User: The target is the UPF0250 protein M301_2609 from Pseudomonadota: MADIEPHTAPPLIDFPTDFPIKVMGNTESQFPETVILLIQTIVPTFNPENIESRISSSGKYTSLTCTVRVESQVQLDDIYRLISAHPLVKFAL
The starting nanobody is: QLQLVESGGGLVQAGGSMRLSCAASRNVSTWSMGWHRQAPGKQRELVAKIFLSLTLYADSVKGRFTISRDNTKNTVYLQMNSLKVEDTAVYYCAASRFGELPWYWGQGTQVTVSS
How does it sit on the target?

Advisor: The complexes described here are modeled, and every binding outcome is a prediction drawn from them. Numbering runs sequentially along each chain, without an antibody scheme.

The binder gathers around a target helix bearing Glu33, which takes a hydrogen bond from CDR1's Ser32 and a salt bridge from CDR2's Lys49. Binder Phe51, Leu54 and Phe98 lie against the same helix. CDR2 also reaches a target loop and strand, while CDR3 hydrogen-bonds to target Gln30.

User: How would Phe98Val change the interaction with the target?

Advisor: It is predicted to strengthen it. In CDR3, phenylalanine touches target Gln30, Glu33, Thr34 and Leu37. Valine keeps only Glu33 and Leu37, while binder Leu52 gains contact with target Pro48. A smaller hydrophobic group may let the loops settle more comfortably. This mutant becomes the parent.

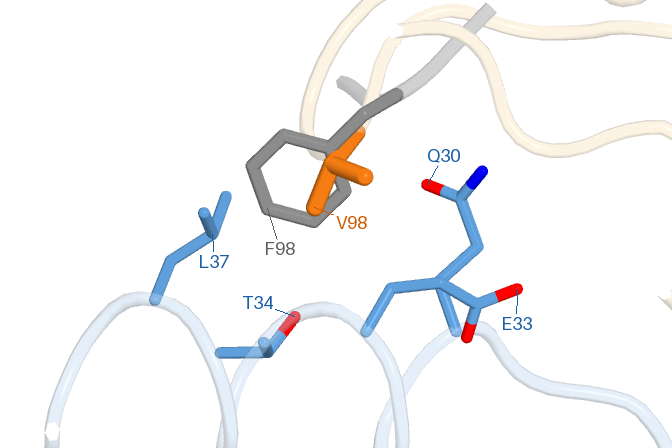
Phe98Val, with the old side chain gray, the new one orange, and target Gln30, Glu33, Thr34 and Leu37 blue. These views use one predicted model apiece and draw its polar contacts as dashes; only those that persist from model to model count as bonds in the text.

User: If we introduce Arg97Gly, should we expect the binder to improve?

Advisor: No, expect no meaningful change. This CDR3 arginine only grazes target Gln30, so its side chain probably contributes little. Glycine makes a backbone hydrogen bond to that residue without apparent benefit, and the parent stays.

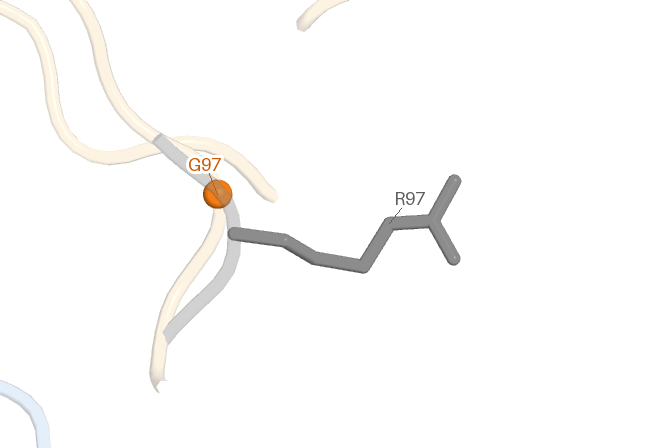
Close-up of Arg97Gly.

User: Tag the Leu54Trp mutant as better, worse or a tie.

Advisor: Better, by a large predicted margin. Leucine in CDR2 touches target Ile36 and Ile51. Tryptophan keeps both, adds Pro32, Glu33, Pro48 and Leu64, and hydrogen-bonds to the target's Ser53. Its broad indole ring seems to fill a mostly hydrophobic hollow between helix, loop and strands. The parent now carries Phe98Val and Leu54Trp.

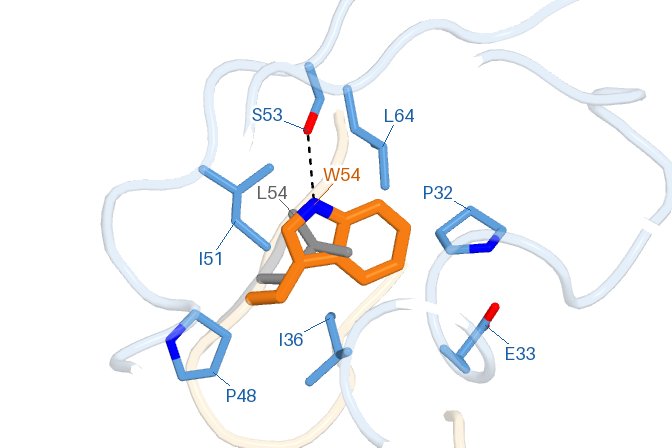
Leu54Trp among target Pro32, Glu33, Ile36, Pro48, Ile51, Ser53 and Leu64.

User: I'm tempted to drop Trp54Ser from the panel. Would that mean missing a better binder?

Advisor: No, drop it; predicted binding declines sharply. The mutant cannot be placed reliably, so its contacts are unknown. A small polar serine presumably cannot cover the hydrophobic surface that tryptophan buries.

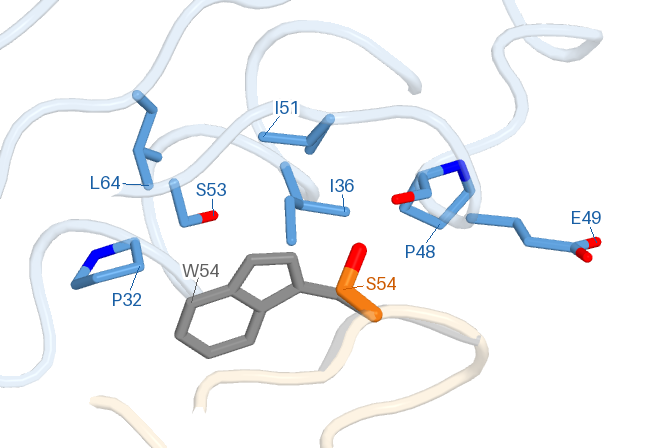
Trp54Ser laid onto the parent's pose, near target Pro32, Ile36, Pro48, Ile51 and Leu64.

User: What would Ser96Gln do to the interaction?

Advisor: The prediction is little change. Both residues hydrogen-bond from CDR3 to target Gln30. Glutamine also rests against it, and the backbone of binder Arg97 adds a hydrogen bond there. These extras bring no clear gain, so serine stays.

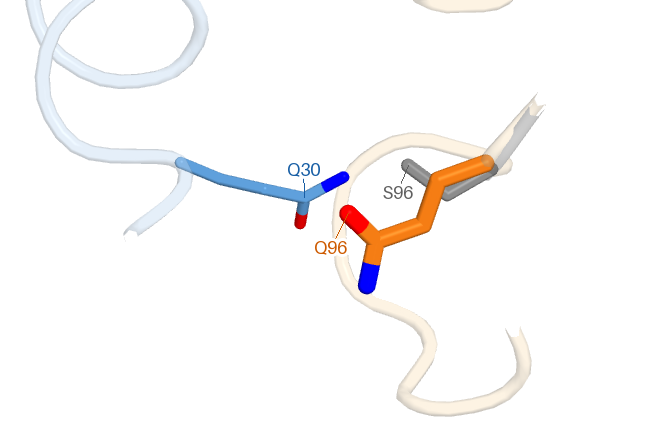
Ser96Gln beside target Gln30.

User: Should we expect an improvement from Ser53Tyr in the binder?

Advisor: No, expect a decline. This CDR2 serine hydrogen-bonds to a target loop, at Asn47 and the backbone of Glu49. Tyrosine still leans on Glu49 but loses those bonds, probably because its hydroxyl sits too far out.

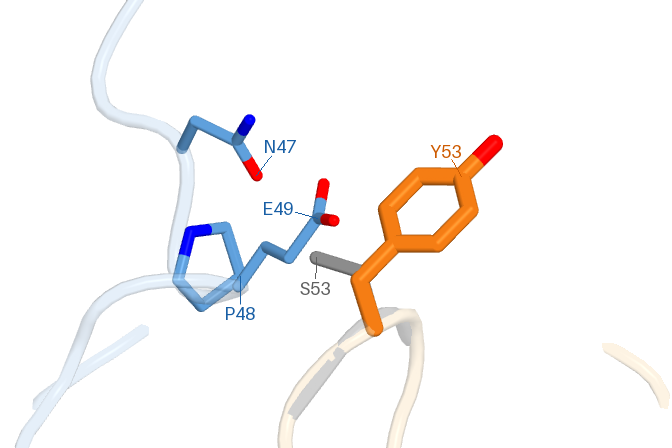
Ser53Tyr beside target Asn47, Pro48 and Glu49.

User: Is Gly99Val better, worse or a tie?

Advisor: Worse, as modeled. Valine touches target Glu33 and Thr34, and binder Leu52 meets target Pro48, but the glycine's backbone hydrogen bond to target Gln30 disappears. A branched side chain may keep this part of CDR3 from approaching the helix in the same way.

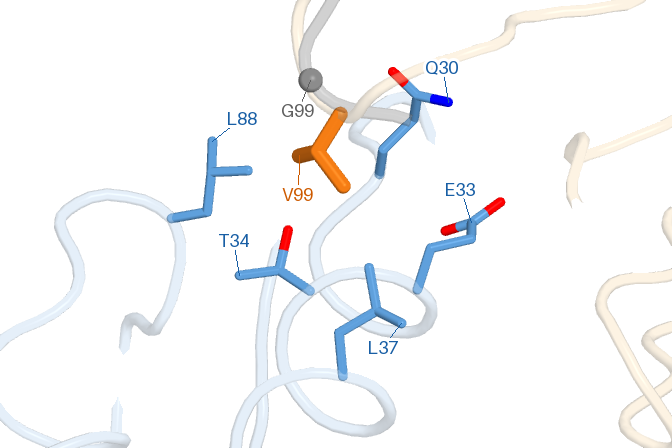
Gly99Val near target Gln30, Glu33, Thr34, Leu37 and Leu88.

User: Would skipping Trp54Met mean missing a better binder?

Advisor: No, skip it; binding is expected to weaken. Of tryptophan's target partners, methionine retains only Pro32 and Ile36. Although hydrophobic, it seems too slender to fill the site, and the hydrogen bond to target Ser53 is gone. Added packing between binder Lys49 and target Glu33 does not compensate.

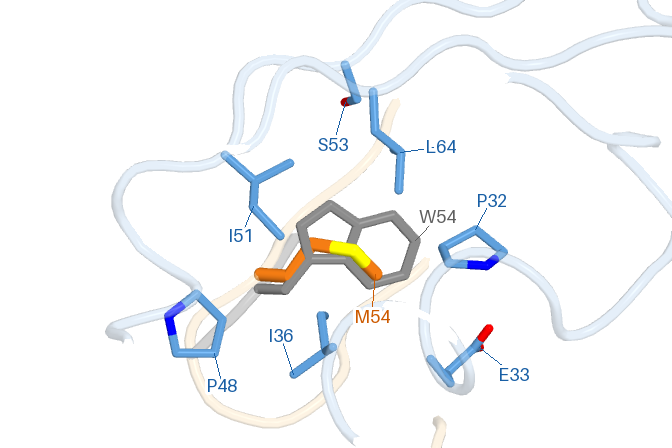
Trp54Met among target Pro32, Glu33, Ile36, Pro48, Ile51, Ser53 and Leu64.

User: How would Ser96Gly affect binding?

Advisor: It likely wouldn't change it, according to the prediction. Glycine gives up serine's hydrogen bond and only brushes target Gln30, while the backbone of binder Arg97 bonds to that residue. Together with the glutamine mutant, this suggests a tolerant position. The parent keeps serine.

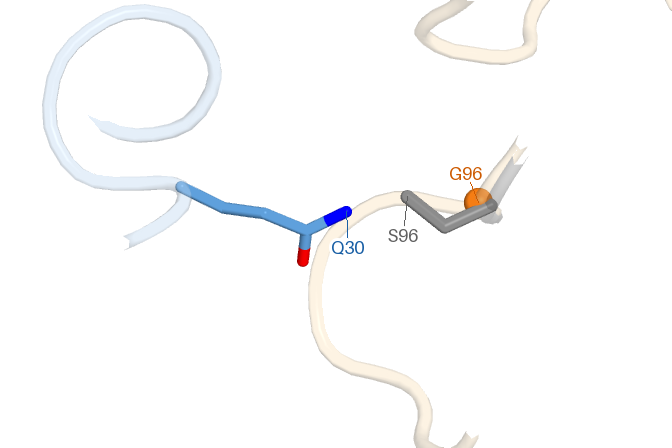
Ser96Gly beside target Gln30.

User: If we introduce Ser32Lys, should the binder improve?

Advisor: No, expect a steep decline. The CDR1 serine nestles against target Glu33 and hydrogen-bonds to it, whereas the mutant has no dependable modeled position. Lysine's charge complements glutamate, but its length may be too much for this spot.

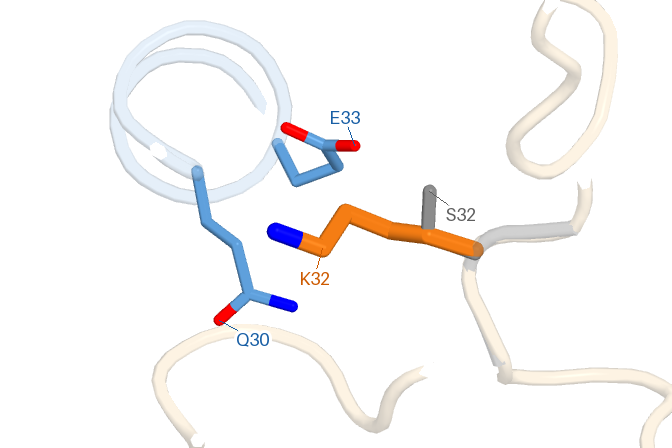
Ser32Lys laid onto the parent's pose, near target Gln30 and Glu33.

User: Which tag fits the binder mutation Ser53Asp: better, worse or tie?

Advisor: Worse, and the predicted loss is large. Serine's bonds to target Asn47 and Glu49 vanish, and aspartate finds no lasting partner. Binder Leu56 also loses contact with target Thr62. Repulsion from Glu49 could explain why aspartate fares so badly.

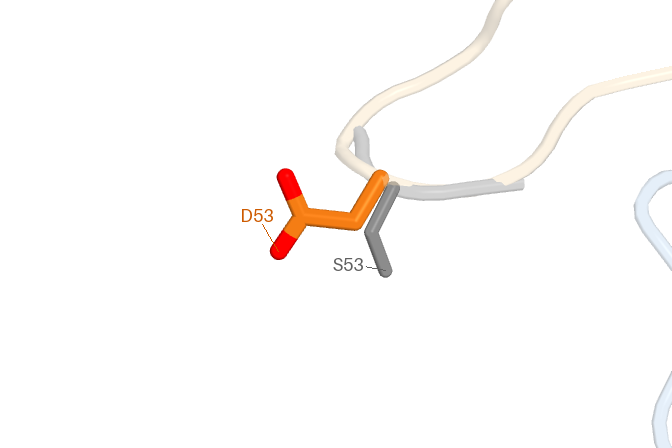
Ser53Asp, with the parent laid onto the mutant's pose.

User: If I leave out Ser32Phe, do I miss a better binder?

Advisor: No, leave it out; computed binding is far weaker. Phenylalanine lies against target Gln30 and Glu33, and binder Leu52 picks up target Pro48. However, the ring cannot replace serine's hydrogen bond to Glu33, and nonpolar bulk probably suits that charged neighbor poorly.

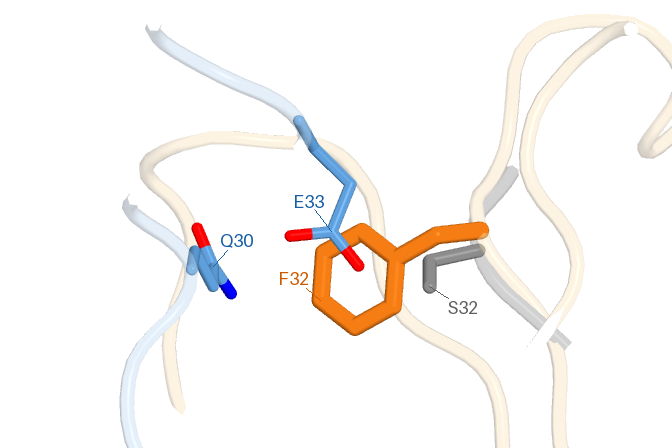
Ser32Phe beside target Gln30 and Glu33.

User: How would Ser32Arg change the interaction?

Advisor: It is predicted to weaken it greatly. No trustworthy pose emerges to show whether anything replaces serine's bond to target Glu33. With lysine, phenylalanine and arginine all faring badly, the likely need is a small hydrogen-bonding side chain, for which positive charge is no substitute.

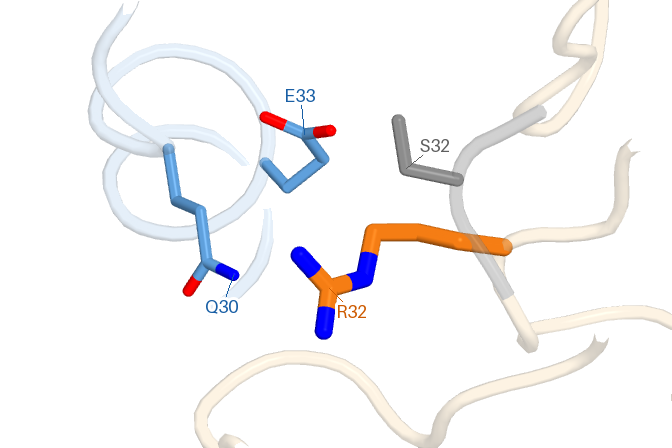
Ser32Arg near target Gln30 and Glu33.

User: Should we expect Tyr57Phe to improve the binder?

Advisor: No, expect about the same binding. Either ring at this CDR2 position only skims target Ile55, so the hydroxyl appears to matter little. Tyrosine stays.

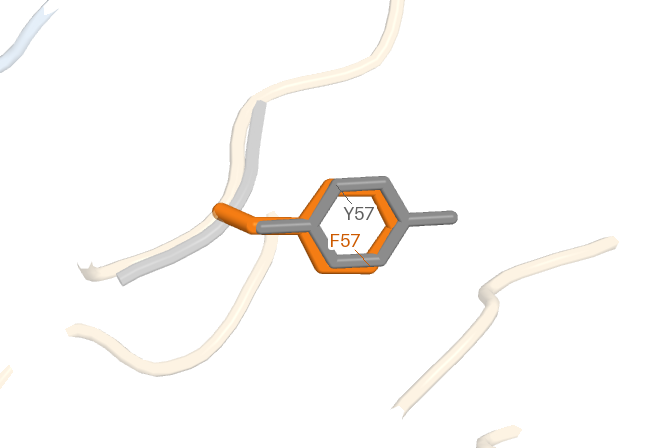
Close-up of Tyr57Phe.

User: Better, worse or tie for Phe51Leu?

Advisor: Far worse, by prediction. This CDR2 phenylalanine spans Glu33, Ile36 and Leu37 on the target helix. Leucine no longer reaches Leu37, and a new contact between binder Leu52 and target Pro48 does not make up for it. The ring's reach and flat shape seem important.

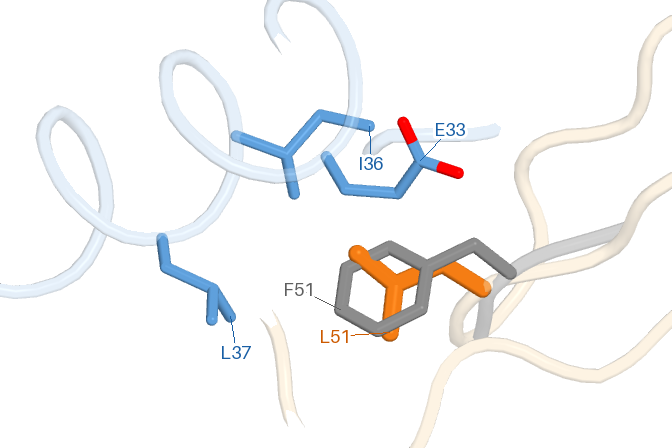
Phe51Leu against target Glu33, Ile36 and Leu37.

User: I'm tempted to drop Lys49His. Would I lose a better binder?

Advisor: No, drop it; expected binding falls steeply. The CDR2 lysine forms a salt bridge with target Glu33, while the mutant's placement is too uncertain to read. Histidine is shorter and mostly uncharged at neutral pH, so it probably cannot sustain that pairing.

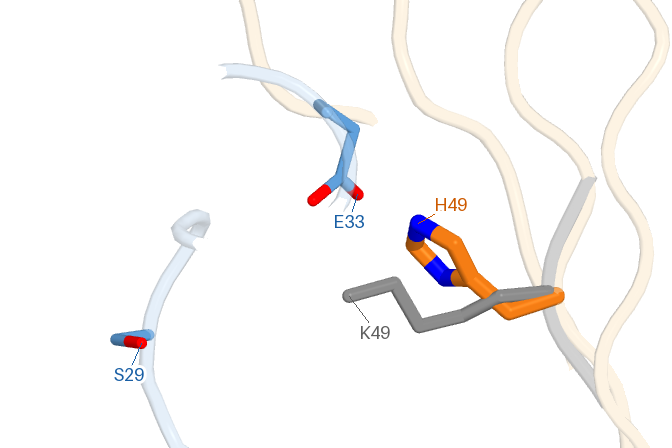
Lys49His laid onto the parent's pose, near target Ser29 and Glu33.

User: Which design comes out best overall?

Advisor: The one carrying Phe98Val and Leu54Trp, which has a confidently modeled interface and is predicted to bind far better than the start: QLQLVESGGGLVQAGGSMRLSCAASRNVSTWSMGWHRQAPGKQRELVAKIFLSWTLYADSVKGRFTISRDNTKNTVYLQMNSLKVEDTAVYYCAASRVGELPWYWGQGTQVTVSS

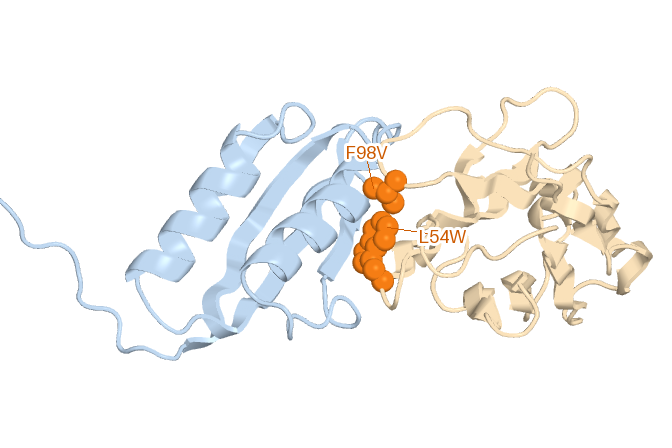
The whole complex, with the target pale blue, the binder pale orange, and the Leu54Trp and Phe98Val side chains as orange spheres.

User: What does this target want from a binder?

Advisor: The predictions favor an interface led by CDR2, with a large aromatic Trp54 between the target's helix, loop and strands, and Phe51 across the helix. They favor two particular partners for target Glu33: a small hydrogen-bonding serine at binder position 32 and a long, positive lysine at 49. Binder position 53 does best with serine's short hydroxyl against the target loop. In CDR3, compact valine is preferred to phenylalanine at 98, and glycine at 99 preserves a backbone bond to target Gln30.

Binder positions 57, 96 and 97 tolerate the mutations tried. The predictions argue against bulk at 32 or 99, a large ring or negative charge at 53, smaller side chains at 51 or 54, and histidine in place of the charged lysine at 49.